Biochemist: What is the target, and where does the binder sit?

Structural biologist: It is peptidoglycan-associated lipoprotein from Chlorobiaceae. The site is a helical surface with neighbouring loops, rich in charged side chains. Structures and effects on binding all come from computer modelling, not measurement.

Biochemist: The target sequence is MTNIKKITKRAMYVPAMLLLGACCTTQPEAVKPLPPPPAPVAPLGDIFFDFDRSGVTSEGDVQLKKNAEWMAANMGKSVVIEGHCDERGTSEYNMALGQRRADSAMDAMVSLGADQARMTAISYGEEKPFDTGHNEAEWSQNRRAHFVEK

The starting minibinder, our first reference, is SLRRFERILREAERWHKRNPIDDPLFLAFLRFARKALKKMKNGNISKKERKRIFRQAVETFEYLKERAKRKARAKKKKKKKKSSS

Structure prediction before any mutation:
Amino acid sequence: MTNIKKITKRAMYVPAMLLLGACCTTQPEAVKPLPPPPAPVAPLGDIFFDFDRSGVTSEGDVQLKKNAEWMAANMGKSVVIEGHCDERGTSEYNMALGQRRADSAMDAMVSLGADQARMTAISYGEEKPFDTGHNEAEWSQNRRAHFVEK
Amino acid sequence: SLRRFERILREAERWHKRNPIDDPLFLAFLRFARKALKKMKNGNISKKERKRIFRQAVETFEYLKERAKRKARAKKKKKKKKSSS
């Protein structure tokens, strides 16, 4: 077998143990502490969708990874994923499209390891616009899955 | 086309009868589809818009069927990520 590496390994621990065995009261390399935890993760952020679509874009995937990391660092908290649409279309259709967007975001979060029991997907359709203008710059801001800490 | 859209709406209504779904989104979809059919019959939408509405109805109906299936499975167990064995 290969139990070879015990000797010294490395990382950031003080090897004084091997050489000073007597002094170290034998704290093997696996002594302990991993490096300090990384800095706090990025806050929850929103993802955005193309017109009339509910598929997560590549930019959305990047943000959802950050959101999944946020959830892992904040155990005990839950998230509401709100699906939003721009004004084009009927309110009934946009209610369903918003739900598809929220569900797509939630499904992607689950694939990234987030606990589905801590997430709730709801839709506001076109009823809560972030921007009220009537052009693509503002419509694109309304096409989102909005993440809200509960 | 108009006839194909009517067929989607009839299929959705039959599906609902066979699968009484406790999902308000499905009922909203039926309202959307009925309103859309009226617009198509009145002829006051462009050919591009008609094609978009048709795609929207197909995609929404398929989504809602899958959503209903997921809800039925989730009811049987809280989490289901297990496969077999």

What does the double swap R55E and Q56R do?

Structural biologist: Predicted binding is reduced. On binder helix 3, Arg55 forms a salt bridge with the target's Asp52, though it lies near the target's like-charged Arg53. Glu55 makes no lasting contact. Gln56 hydrogen-bonds to Asp52 and rests against the target's Tyr93; Arg56 keeps both neighbours and bridges to Asp52. Moving the positive charge apparently doesn't compensate.

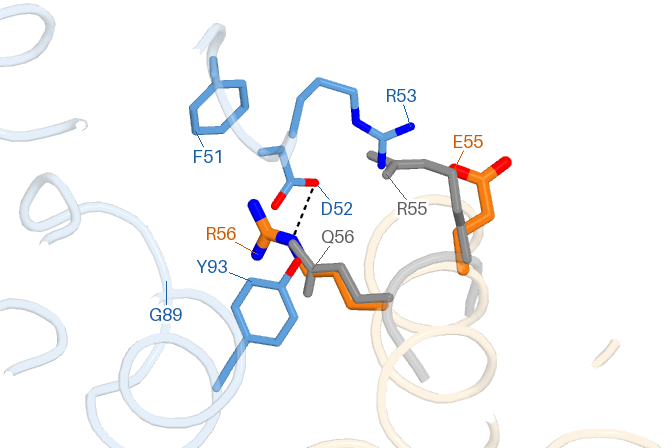
R55E and Q56R near target Asp52, Arg53 and Tyr93, with old side chains gray, new ones orange and target residues blue. Each close-up shows one of several predicted models, with close polar atoms joined by dashes; only those that persist from model to model count as bonds in the text.

Biochemist: What about L25M with R67F?

Structural biologist: The modelled interaction gets much weaker. Leu25, on binder helix 2, lies against target Met95 and Gln99, and Arg67, on helix 3, also meets Gln99. The mutant cannot be placed reliably, so its contacts are unknown. Phenylalanine may suit that polar patch poorly.

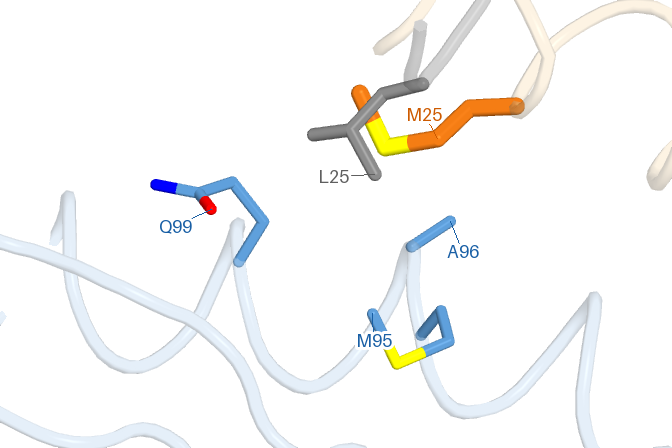
L25M beside target Met95, Ala96 and Gln99.

Biochemist: And E59M with R70G?

Structural biologist: That is predicted to impair binding severely. On binder helix 3, Glu59 pairs with target Arg100, and Arg70 with target Asp107. Neither replacement can form a salt bridge, and glycine tends to loosen helices. Either swap could explain why no dependable arrangement emerges.

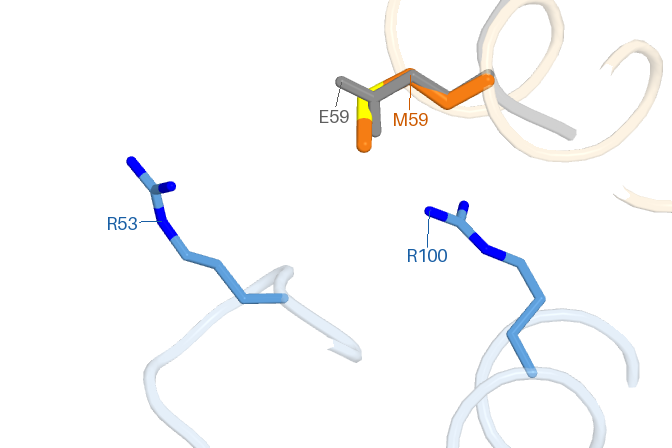
E59M beside target Arg53 and Arg100.

Biochemist: How does Q56E fare alone?

Structural biologist: It is expected to hurt badly, leaving the binder's position uncertain. Glutamate is shaped like glutamine, but it replaces the amide that hydrogen-bonds to target Asp52 with a negative charge. Repulsion is the likely cause.

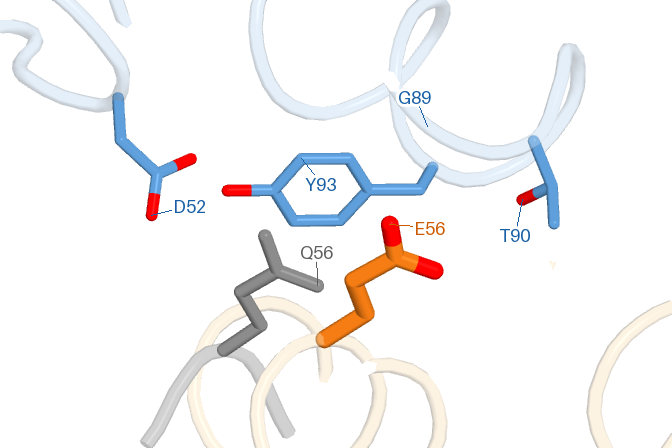
Q56E beside target Asp52, Thr90 and Tyr93.

Biochemist: What happens with R67Q and R70L?

Structural biologist: Predicted binding falls sharply, with no trustworthy complex. The reference's arginines reach target Gln99 and Asp107. Neutralising both probably costs attraction to the acidic stretch formed by target Asp103 and Asp107.

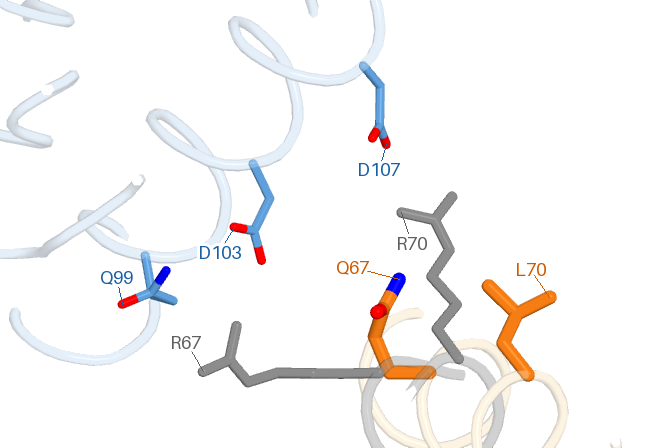
R67Q and R70L near target Gln99, Asp103 and Asp107.

Biochemist: And the mutant with L25I and E59L?

Structural biologist: It is predicted to be very harmful, and its placement is unresolved. Leu59 cannot pair with target Arg100, while isoleucine branches closer to the backbone than leucine and may fit target Met95 and Gln99 differently. I can't separate the effects.

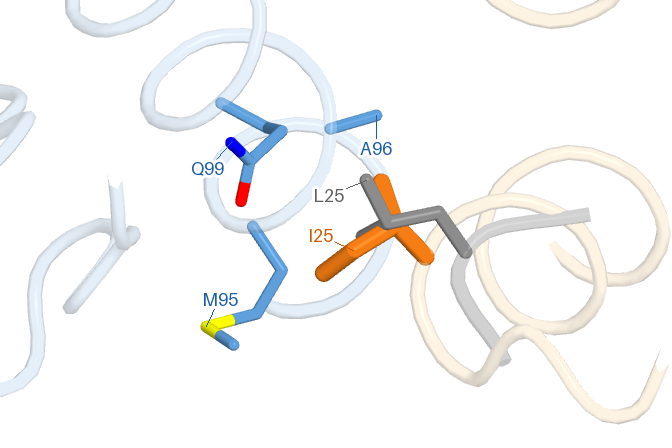
L25I beside target Met95, Ala96 and Gln99.

Biochemist: What of L25W with F32M?

Structural biologist: The modelled interaction is far weaker, with no settled orientation. Phe32, on binder helix 2, normally lies against target Tyr93. Methionine gives up that aromatic pairing, and tryptophan may be too bulky for Leu25's place by target Met95.

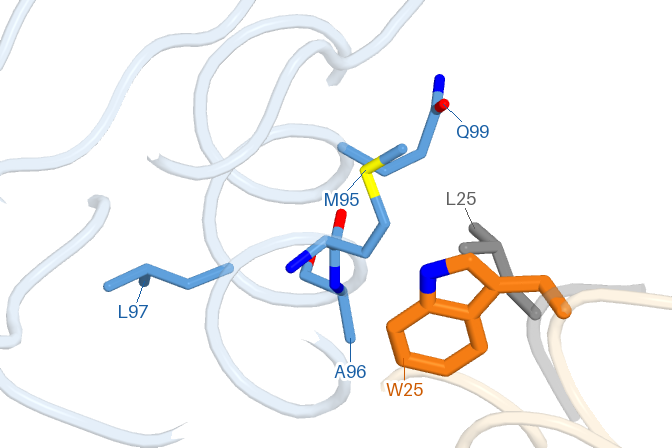
L25W laid onto the earlier design's pose, near target Met95, Ala96 and Gln99.

Biochemist: What does R67K do?

Structural biologist: It is expected to hurt. Binder Arg67 sits against target Gln99, whereas lysine only grazes Gln99 and Asp103. Since the charge is retained, arginine's reach and broad, flat tip seem to matter.

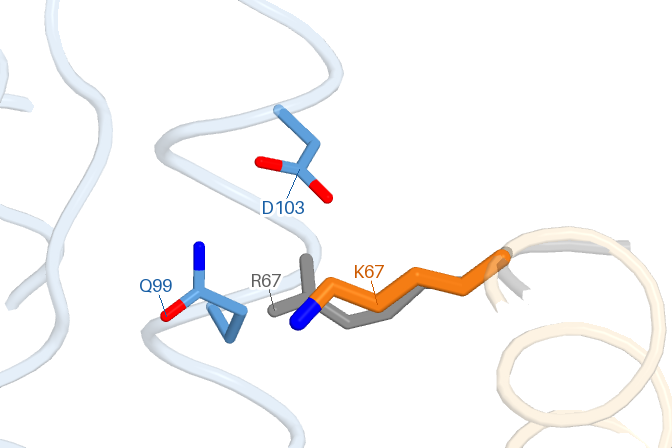
R67K beside target Gln99 and Asp103.

Biochemist: And L25W with K35N?

Structural biologist: Predicted binding is greatly reduced, and the geometry is unreliable. Lys35, on binder helix 2, forms a salt bridge with target Glu92, which short, neutral asparagine cannot reproduce. Tryptophan may again crowd the Met95 patch, but it never appears alone.

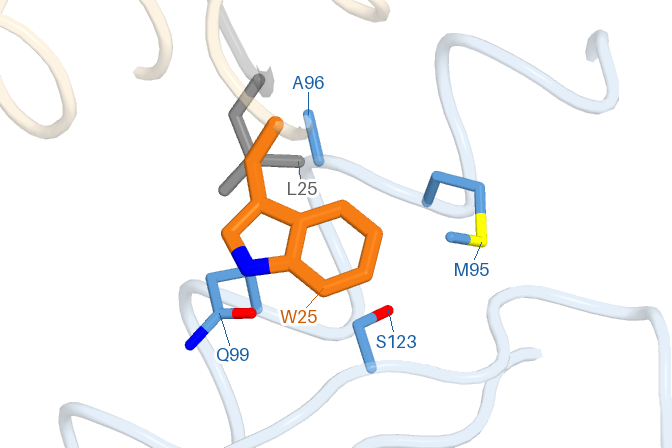
L25W near target Met95, Ala96 and Gln99.

Biochemist: How about F32H with E59D?

Structural biologist: Together they are predicted to impair binding heavily, giving no credible complex. Histidine offers target Tyr93 a smaller, more polar ring. Aspartate keeps Glu59's charge but may fall short of target Arg100.

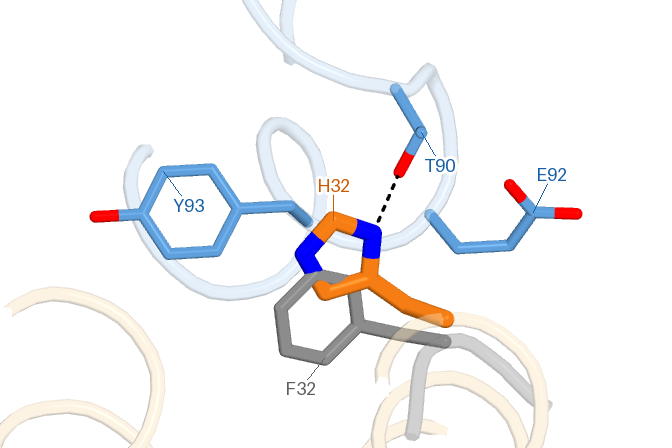
F32H beside target Thr90, Glu92 and Tyr93.

Biochemist: What does Y63F do?

Structural biologist: Predicted binding is improved, and this mutant becomes the reference. Tyr63, on binder helix 3, lies across target Gln99, Arg100 and Asp103 and hydrogen-bonds to Asp103. Phenylalanine loses that bond but keeps the packing. The ring appears to be what counts; perhaps the hydroxyl's bond doesn't repay the cost of shedding water.

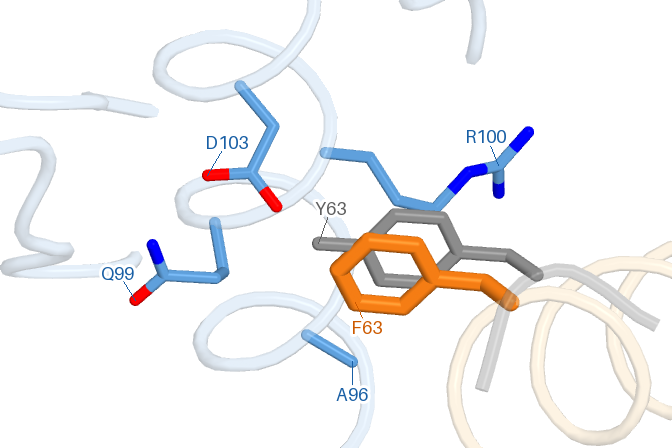
Y63F beside target Gln99, Arg100 and Asp103.

Biochemist: On that background, what about L25E and F32Y?

Structural biologist: They are expected to hurt greatly, and the binder finds no convincing position. Glu25 puts charge where leucine meets target Met95, and Tyr32 adds a hydroxyl to the ring facing target Tyr93. Added polarity at either contact may be responsible.

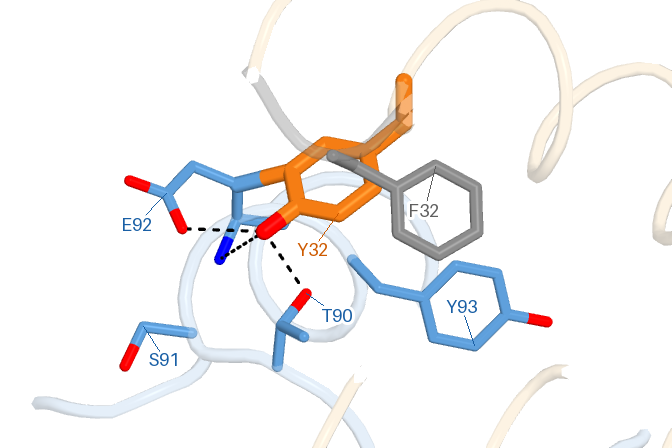
F32Y beside target Thr90, Glu92 and Tyr93.

Biochemist: And Q56M with R70K?

Structural biologist: The modelled interaction weakens drastically, leaving the new contacts uncertain. Methionine cannot donate Gln56's hydrogen bond to target Asp52, and lysine may reach target Asp107 less well than arginine.

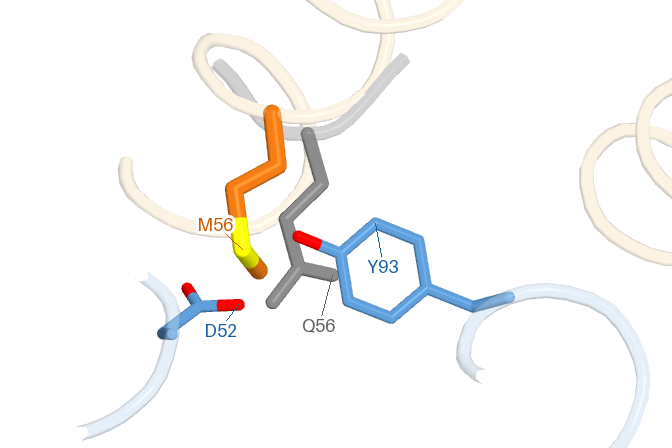
Q56M laid onto the earlier design's pose, near target Asp52 and Tyr93.

Biochemist: What comes of A28L with A33L?

Structural biologist: The pair is predicted to be helpful, so both swaps join Y63F in the reference. Both lie on binder helix 2. Ala28 touches target Glu92, and the larger leucine reaches target Met95 too, while binder Lys35 now also nestles against Glu92. Position 33 has no persistent target contact before or after. Better filling at 28 is plausible, but Leu33 could contribute by steadying the helix.

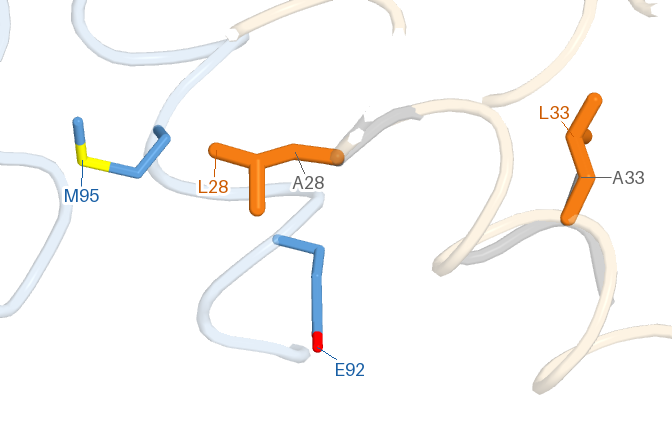
A28L and A33L, with target Glu92 and Met95.

Biochemist: What about D22E and V58K?

Structural biologist: Predicted binding is essentially unchanged, so the reference stays. Binder position 22 is in a loop and 58 is on helix 3. Neither engages the target steadily with either side chain, which probably explains the tolerance.

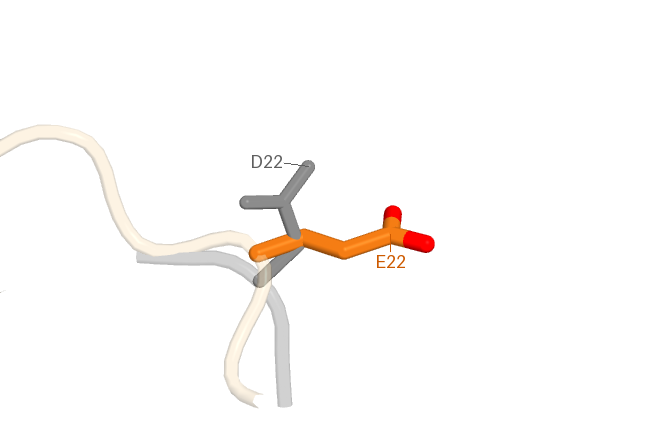
D22E, with no target residue close enough to draw.

Biochemist: And I21V?

Structural biologist: It is predicted to be harmless, but brings no clear gain and isn't kept. This binder loop position holds no stable target contact either way. Elsewhere, a salt bridge that the reference's Glu59 makes with target Arg53 disappears, apparently at little cost.

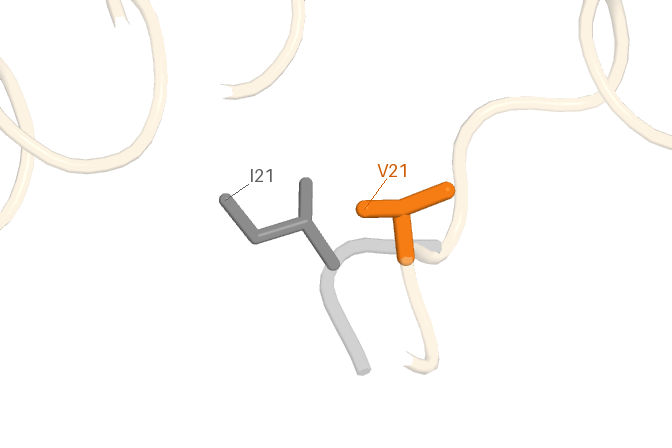
I21V, with no target residue close enough to draw.

Biochemist: Which design comes out best?

Structural biologist: The one carrying A28L, A33L and Y63F. Its predicted binding is far better than the start's, and its interface is modelled confidently. Its sequence is SLRRFERILREAERWHKRNPIDDPLFLLFLRFLRKALKKMKNGNISKKERKRIFRQAVETFEFLKERAKRKARAKKKKKKKKSSS

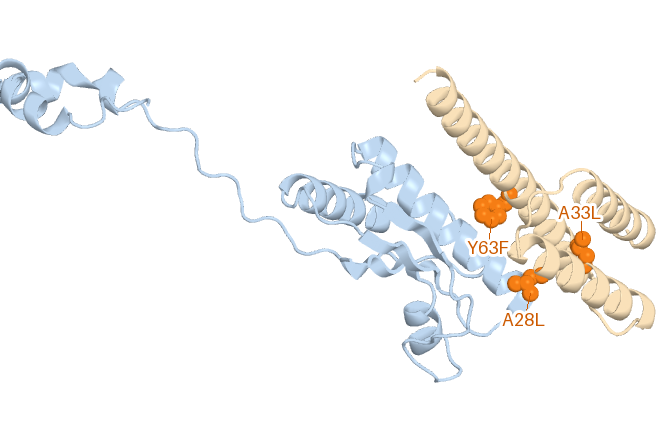
The final complex, with the target pale blue, the binder pale orange and side chains that differ from the start as orange spheres.

Biochemist: So what does this target want from a binder?

Structural biologist: The predictions favor nonpolar packing flanked by matched charges. On the binder, that means leucines at 25 and 28 against target Met95, Phe32 against Tyr93, and phenylalanine rather than tyrosine at 63, across Gln99, Arg100 and Asp103. Around these, binder Arg31 and Lys35 pair with target Glu92, Arg55 with Asp52, Glu59 with Arg100, Arg67 with Asp103, and Arg70 with Asp107. Binder Gln56 supplies a neutral hydrogen-bond donor to Asp52.

The clearest things to avoid are glutamate at 56 and lysine at 67, each tested alone. The predictions also disfavor stripping salt bridges or replacing Leu25 and Phe32, though that evidence comes from paired swaps. Added bulk looks most promising where a small side chain already faces the target, as at 28.